Nanobody mutations against a Xanthomonas dehydratase

The target is a dehydratase from Xanthomonas, possibly a single domain of it: MVPGVVVLDHVLQAVEAVHGPRAAARLPQVKFVQPLLPGQTASVTLEGDGPRWRFRVQRDGALLVSGELVAEAAA

The starting nanobody, numbered sequentially rather than by an antibody scheme: EVQLVESGGGLVQPGRSLTLSCAASGFILSINLMGWYRQAPGKQRELVAAILAGLNIYADSVKGRFTISRDNAKNSIYLQMNSLRPEDTALYYCAAQKGRRRTPLYWGQGTQVTVSS

Predicted starting complex, target first:
Amino acid sequence: MVPGVVVLDHVLQAVEAVHGPRAAARLPQVKFVQPLLPGQTASVTLEGDGPRWRFRVQRDGALLVSGELVAEAAA
Amino acid sequence: EVQLVESGGGLVQPGRSLTLSCAASGFILSINLMGWYRQAPGKQRELVAAILAGLNIYADSVKGRFTISRDNAKNSIYLQMNSLRPEDTALYYCAAQKGRRRTPLYWGQGTQVTVSS
């Protein structure tokens, strides 16, 4: 099982590529529906332009993880 | 250094398709993230799609219409854009990042995509 924090760290890396460095990330809402196994590929959908994003992690049409990410710009 | 060369932009009618390509060259061994970003006039640059560590990441506005892919043998990524809409009109940039978070990004020059009747 790929830990959810690893998935979210990668999502944050993609966000920082566009929006610049973030001070801290918070997860006000996260729902883990099904695991992502090692070696599997998943699609992540992001909605928002900061500091709050909604995300969904899906594989073959099935929802794996959903939630909100809040990450303020770094000082 | 890393050089990124984009191609495939153009003028197309709504509902049509385009494929964007981006080839990476130079010191590419540690590239961990490659992706497509776009900037419309008067708007901030936004993520369109990226590949990172087995994740294909998409903006919600393009999910189901755009598909990102990677060809490791050619050190290239592609963006298949289907069902294009006028709001997809933008300058599309290829980007790459070495290593982990907060390392410098490499950007291409951009390729224009215009969706108009």

Every structure and effect on binding here comes from computation, not measurement.

Problem: What does I57V+Y58W, in the binder's CDR2, do to the starting design?

Solution: It causes a large predicted loss. Binder I57 originally rests against target V44 and L46, while Y58 touches target S43 and forms backbone hydrogen bonds with V44 and L46. The mutant cannot be placed reliably on the target, and this trial alone cannot separate the two mutations.

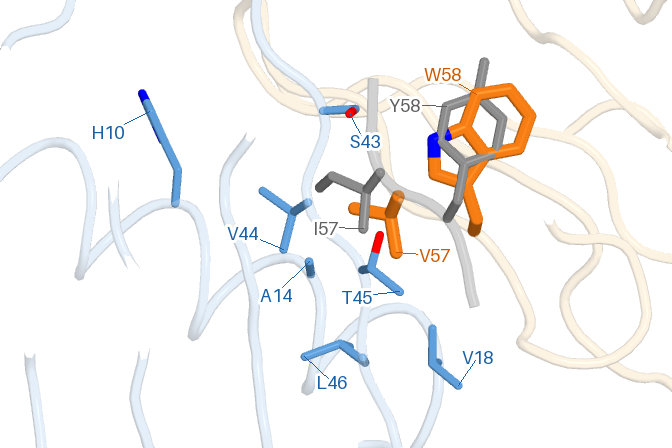
I57V+Y58W near target S43, V44 and L46, with old side chains gray, new ones orange and target residues blue. Here and below, any dashes link polar atoms that lie close in one sampled model; the text goes by what most predictions agree on, which may be fewer bonds.

Problem: How does the starting design fare with Q97M, in CDR3?

Solution: It is far less likely to bind, by the model. Binder Q97 hydrogen-bonds to target Q13, and methionine lacks the amide to do so. That may explain the loss, though there is no dependable mutant structure to check.

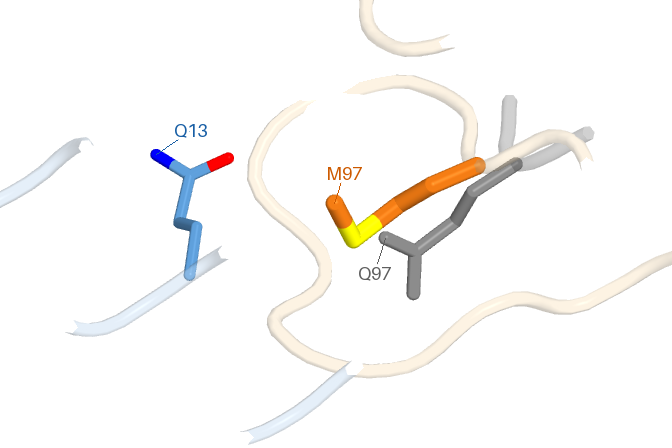
Q97M beside target Q13.

Problem: What happens with the CDR2 mutation I57V alone?

Solution: The result is a much poorer predicted binder, so the starting design remains the running best. Valine is just one carbon smaller, yet no convincing complex emerges. Isoleucine's extra reach probably matters for filling the hydrophobic space beside target V44 and L46.

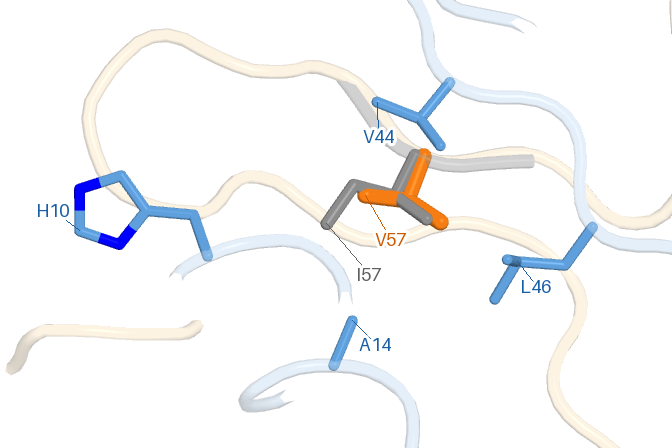
I57V near target H10, A14, V44 and L46.

Problem: How does L52F+G99N, spanning CDR2 and CDR3, compare with the running best?

Solution: It is far inferior by the score and is dropped. Binder L52 lies against target H10 and Q13, and G99 only grazes Q13. Either larger replacement might crowd this target helix, but the mutant's placement is too uncertain to tell.

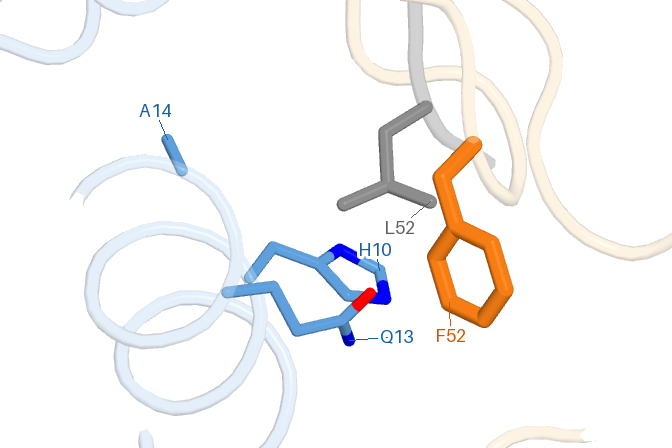
L52F near target H10, Q13 and A14.

Problem: What follows from A53G+G54A, which shifts a methyl group one position along CDR2?

Solution: A large predicted gain follows, making this the running best. Binder A53 leans on target H10, whereas G53 hardly reaches it, and A54 keeps the backbone hydrogen bond to target A42. In the binder's framework, Y37 gains a hydrogen bond to the backbone of target A17, and L47 meets target A17 and V18. Binder Y37 leaves target V18, and binder L33 leaves target Q13 and A14. Moving the flexible glycine may let the nanobody settle differently, though neither mutation can be credited alone.

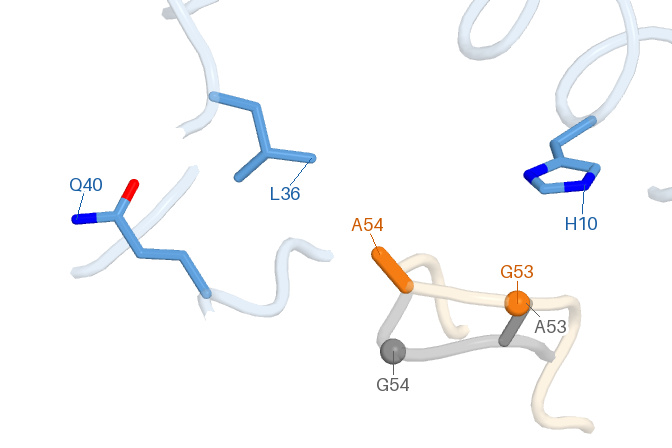
A53G+G54A near target H10, L36 and Q40.

Problem: What is the effect of adding N32S, in CDR1?

Solution: The design is more likely to bind, by the model, and N32S is carried forward. Both asparagine and serine hydrogen-bond to target Q13, but now binder L33 touches Q13 again and binder Q97 hydrogen-bonds to it, as at the start. Binder R101 loses a bond to the backbone of target R22. The shorter serine may let its neighbors gather more closely around Q13.

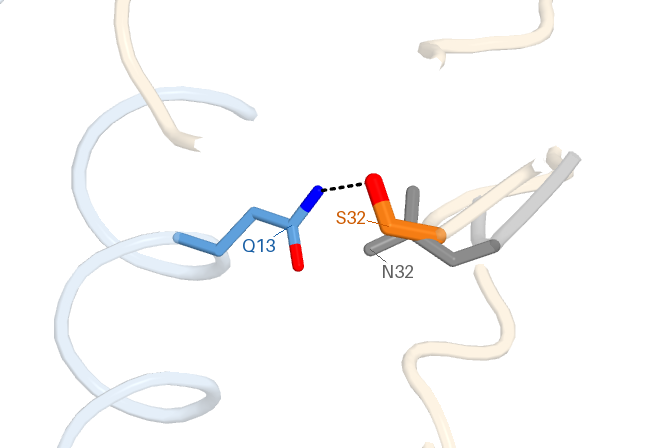
N32S beside target Q13.

Problem: How do two serines in CDR2, L52S+A54S, affect the design?

Solution: They make it a far poorer predicted binder and are not kept. Binder L52 covers target H10, Q13 and A14, while S52 hydrogen-bonds to H10 and Q13 but fits closely only against H10. S54 retains the backbone bond to target A42. Elsewhere, binder N56 loses its hold on target S43, and binder I57 reaches target V18. The new hydrogen bonds plausibly fail to make up for lost hydrophobic cover, although A54S may share the blame.

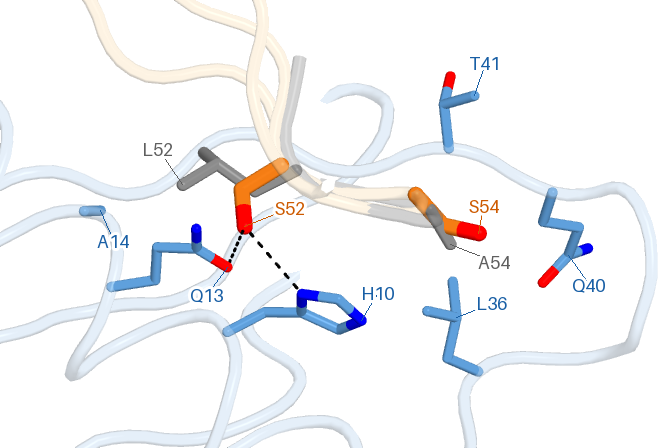
L52S+A54S near target H10, Q13, A14 and L36.

Problem: Where does P104T, in CDR3, stand against the running best?

Solution: It is inferior by the score, so proline stays. Neither residue touches the target consistently, and the contacts offer little explanation beyond binder I57 parting from target V44. Proline's rigid ring may help shape the loop.

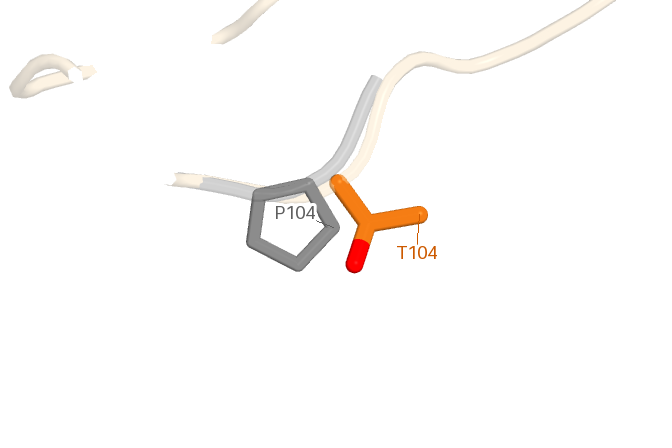
P104T, with no target residue near enough to draw.

Problem: What comes of the longer CDR2 side chains in G53K+A54L?

Solution: Predicted binding is about the same, and the running best stands. Binder K53 only brushes target H10 and T41. L54 keeps the backbone bond to target A42 and adds contact with V2, H10 and L36, while binder L55 reaches target V11. However, binder L52 loses its backbone bond to target H10 and its contact with A14. There appears to be room here, but the changes may cancel out.

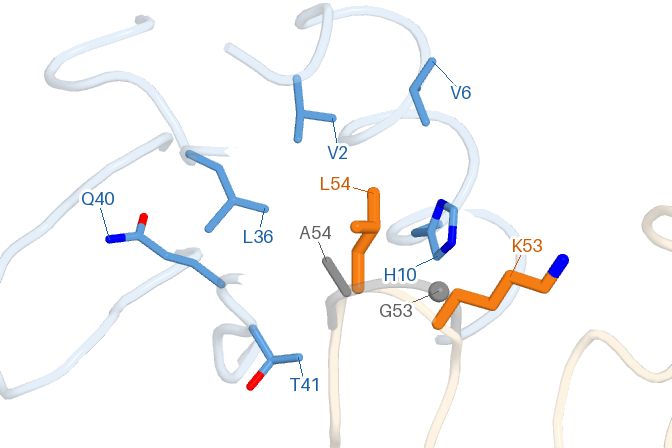
G53K+A54L near target V2, H10, L36 and T41.

Problem: How does the running best respond to L52R+I57M, in CDR2?

Solution: It suffers a large predicted loss, and the pair is discarded. Beforehand, binder L52 sits against target H10, Q13 and A14, and binder I57 against target A14, V44 and L46. Afterward, no trustworthy arrangement is found. Burying arginine's charge could be costly, as could trading a branched isoleucine for flexible methionine.

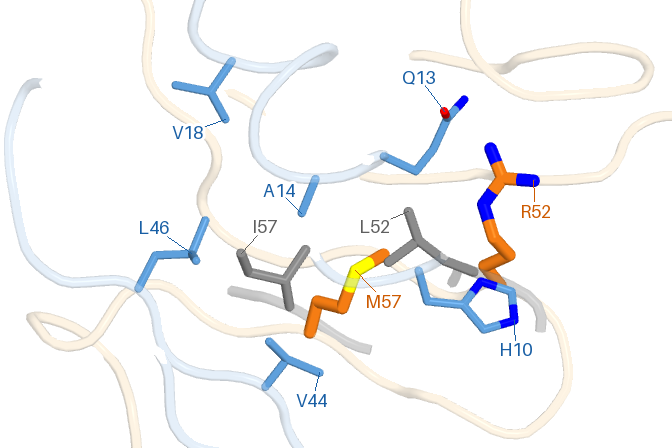
L52R+I57M near target H10, Q13, A14, V44 and L46.

Problem: What does L55I+I57M do, given that both CDR2 positions stay hydrophobic?

Solution: The design is much less likely to bind, by the model, and is set aside. Binder L55 normally nestles against target H10, A42 and V44, next to the patch under binder I57. The mutant's contacts cannot be assigned with confidence. Shape seems to matter as well as hydrophobicity, and I57M is a suspect common to this trial and the previous one, although neither isolates it.

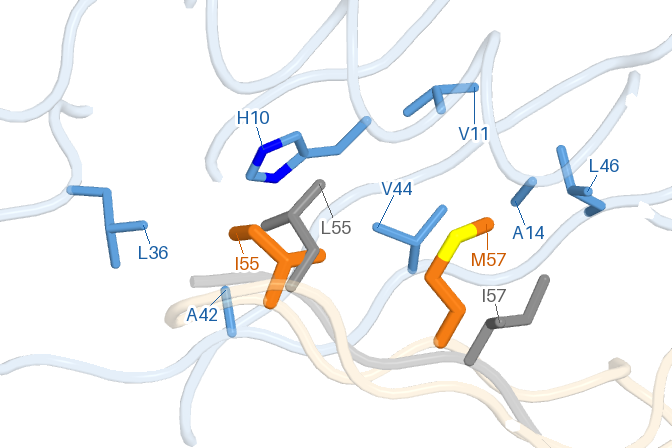
L55I+I57M near target H10, A42, V44 and L46.

Problem: What is the outcome of L52V+A54P, in CDR2?

Solution: This is a better predicted binder and becomes the running best. Binder V52 still touches target H10, Q13 and A14, though without the backbone bond that L52 makes to H10. P54 preserves the backbone bond to target A42 and adds contact with H10 and L36, and binder L55 gains target V11. Proline may steady the turn while valine maintains hydrophobic cover, but their separate contributions are unknown.

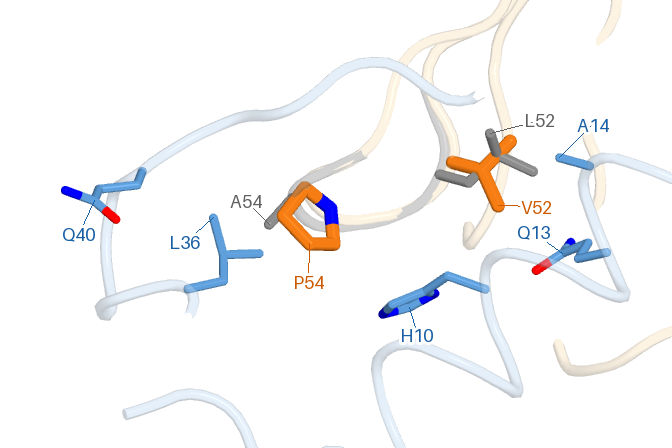
L52V+A54P near target H10, Q13, A14 and L36.

Problem: How does V52I+P54G, at the same two positions, compare?

Solution: It brings a predicted loss, so V52 and P54 remain. Binder I52 meets the same target residues as valine. G54 keeps the backbone bond to target A42 but gives up H10 and L36. Binder L55 also loses target V11, and binder N56 loses target S43. These changes point toward removal of the proline ring as the cause, without clearing V52I.

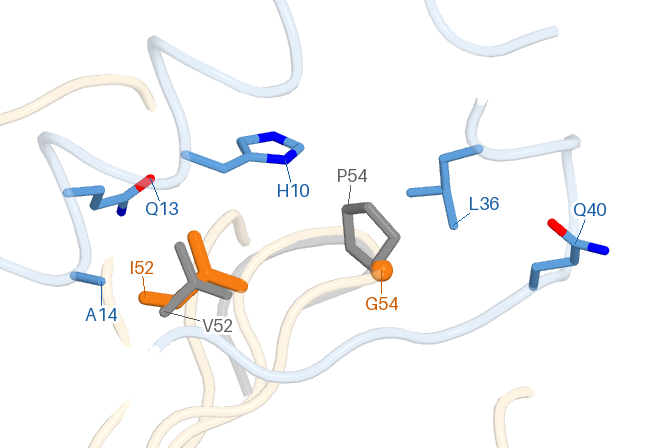
V52I+P54G near target H10, Q13, A14 and L36.

Problem: What happens when N56Q lengthens an amide side chain in CDR2?

Solution: The design is about level by the score, and N56 is retained. Binder Q56 keeps the backbone bonds to target A42 and V44 but loses asparagine's hydrogen bond and close fit with target S43. Binder I57 also slips off target V44. The backbone pairing at position 56 seems to count for more than the link to S43.

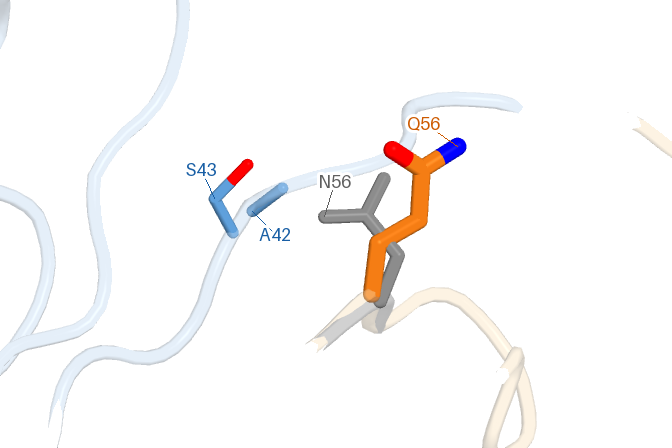
N56Q beside target A42, S43 and V44.

Problem: What does R101H, in CDR3, mean for predicted binding?

Solution: There is no clear predicted gain or loss, and R101 stays. The binder's arginine lies along target L12, Q13 and E16 and forms a salt bridge with E16. Histidine, shorter and mostly neutral, keeps only the contact with L12 and E16, suggesting that this salt bridge is dispensable.

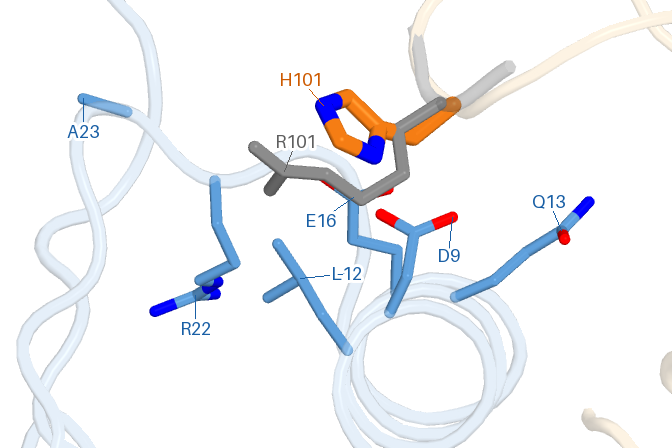
R101H near target L12, Q13 and E16.

Problem: How does the design fare with L33Y, in CDR1?

Solution: It is a poorer predicted binder, so L33 is kept. The binder's leucine touches target Q13, whereas tyrosine meets target A17 instead. Binder R102 also trades its backbone bond to target E16 for a bond to the backbone of target R22. The bulkier ring may disturb the fit along the helix.

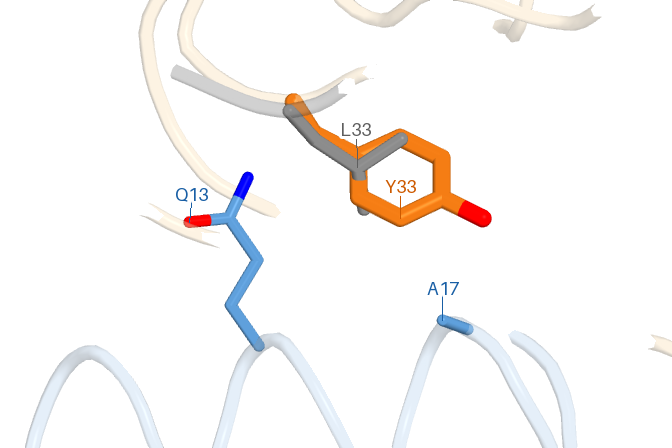
L33Y near target Q13 and A17.

Problem: What results from S32T+N56D, in CDR1 and CDR2?

Solution: The design is about equally likely to bind, by the model, and neither mutation is adopted. Binder T32 hydrogen-bonds to target Q13 as serine does. D56, similar in shape to asparagine despite its charge, preserves the backbone bonds to target A42 and V44 and the interactions with S43. Conserved contacts probably account for the tie.

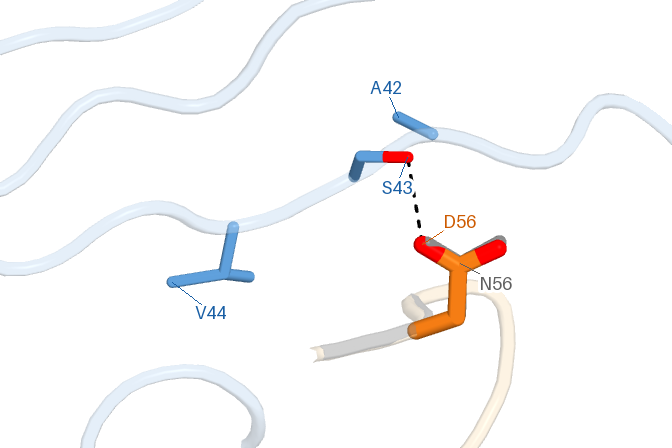
N56D beside target A42, S43 and V44.

The best design overall carries N32S+L52V+A53G+G54P, a large predicted gain over the start, and its interface is modelled with confidence: EVQLVESGGGLVQPGRSLTLSCAASGFILSISLMGWYRQAPGKQRELVAAIVGPLNIYADSVKGRFTISRDNAKNSIYLQMNSLRPEDTALYYCAAQKGRRRTPLYWGQGTQVTVSS

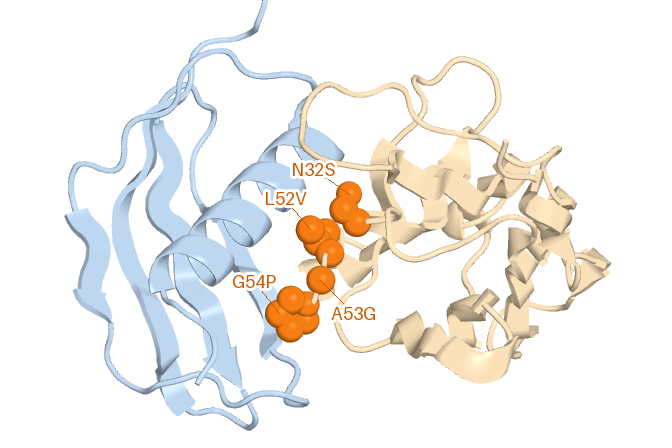
The whole final complex, with the target pale blue, the binder pale orange and side chains that differ from the start as orange spheres.

Against this target, the predictions favor a CDR2 that pairs its backbone with the target strand at A42 and V44 and fills the hydrophobic space between that strand and the neighboring helix. Binder L55 covers target H10, V11, A42 and V44, while binder I57 covers target A14, V18, V44 and L46. The evidence for isoleucine at 57 is especially direct, since even valine brings a large predicted loss. Paired mutations suggest valine or leucine at binder position 52, followed by glycine at 53 and proline at 54. Position 56 bonds largely through its backbone and accepts asparagine, glutamine or aspartate.

Around target Q13, the predictions favor a small hydroxyl side chain at binder position 32, leucine at 33 and glutamine at 97. Framework Y37 and L47 meet the target helix near A17. In CDR3, R100 and R101 form salt bridges with target D9 and E16 respectively, though histidine serves about as well at 101, and P104 is preferred to threonine despite making no steady contact.

The single mutations to avoid, by the model, are I57V, Q97M, L33Y and P104T. Phenylalanine, serine or arginine at 52, isoleucine at 55, methionine at 57 and the pair V52I+P54G also call for caution, although their predicted losses come only from combined mutations.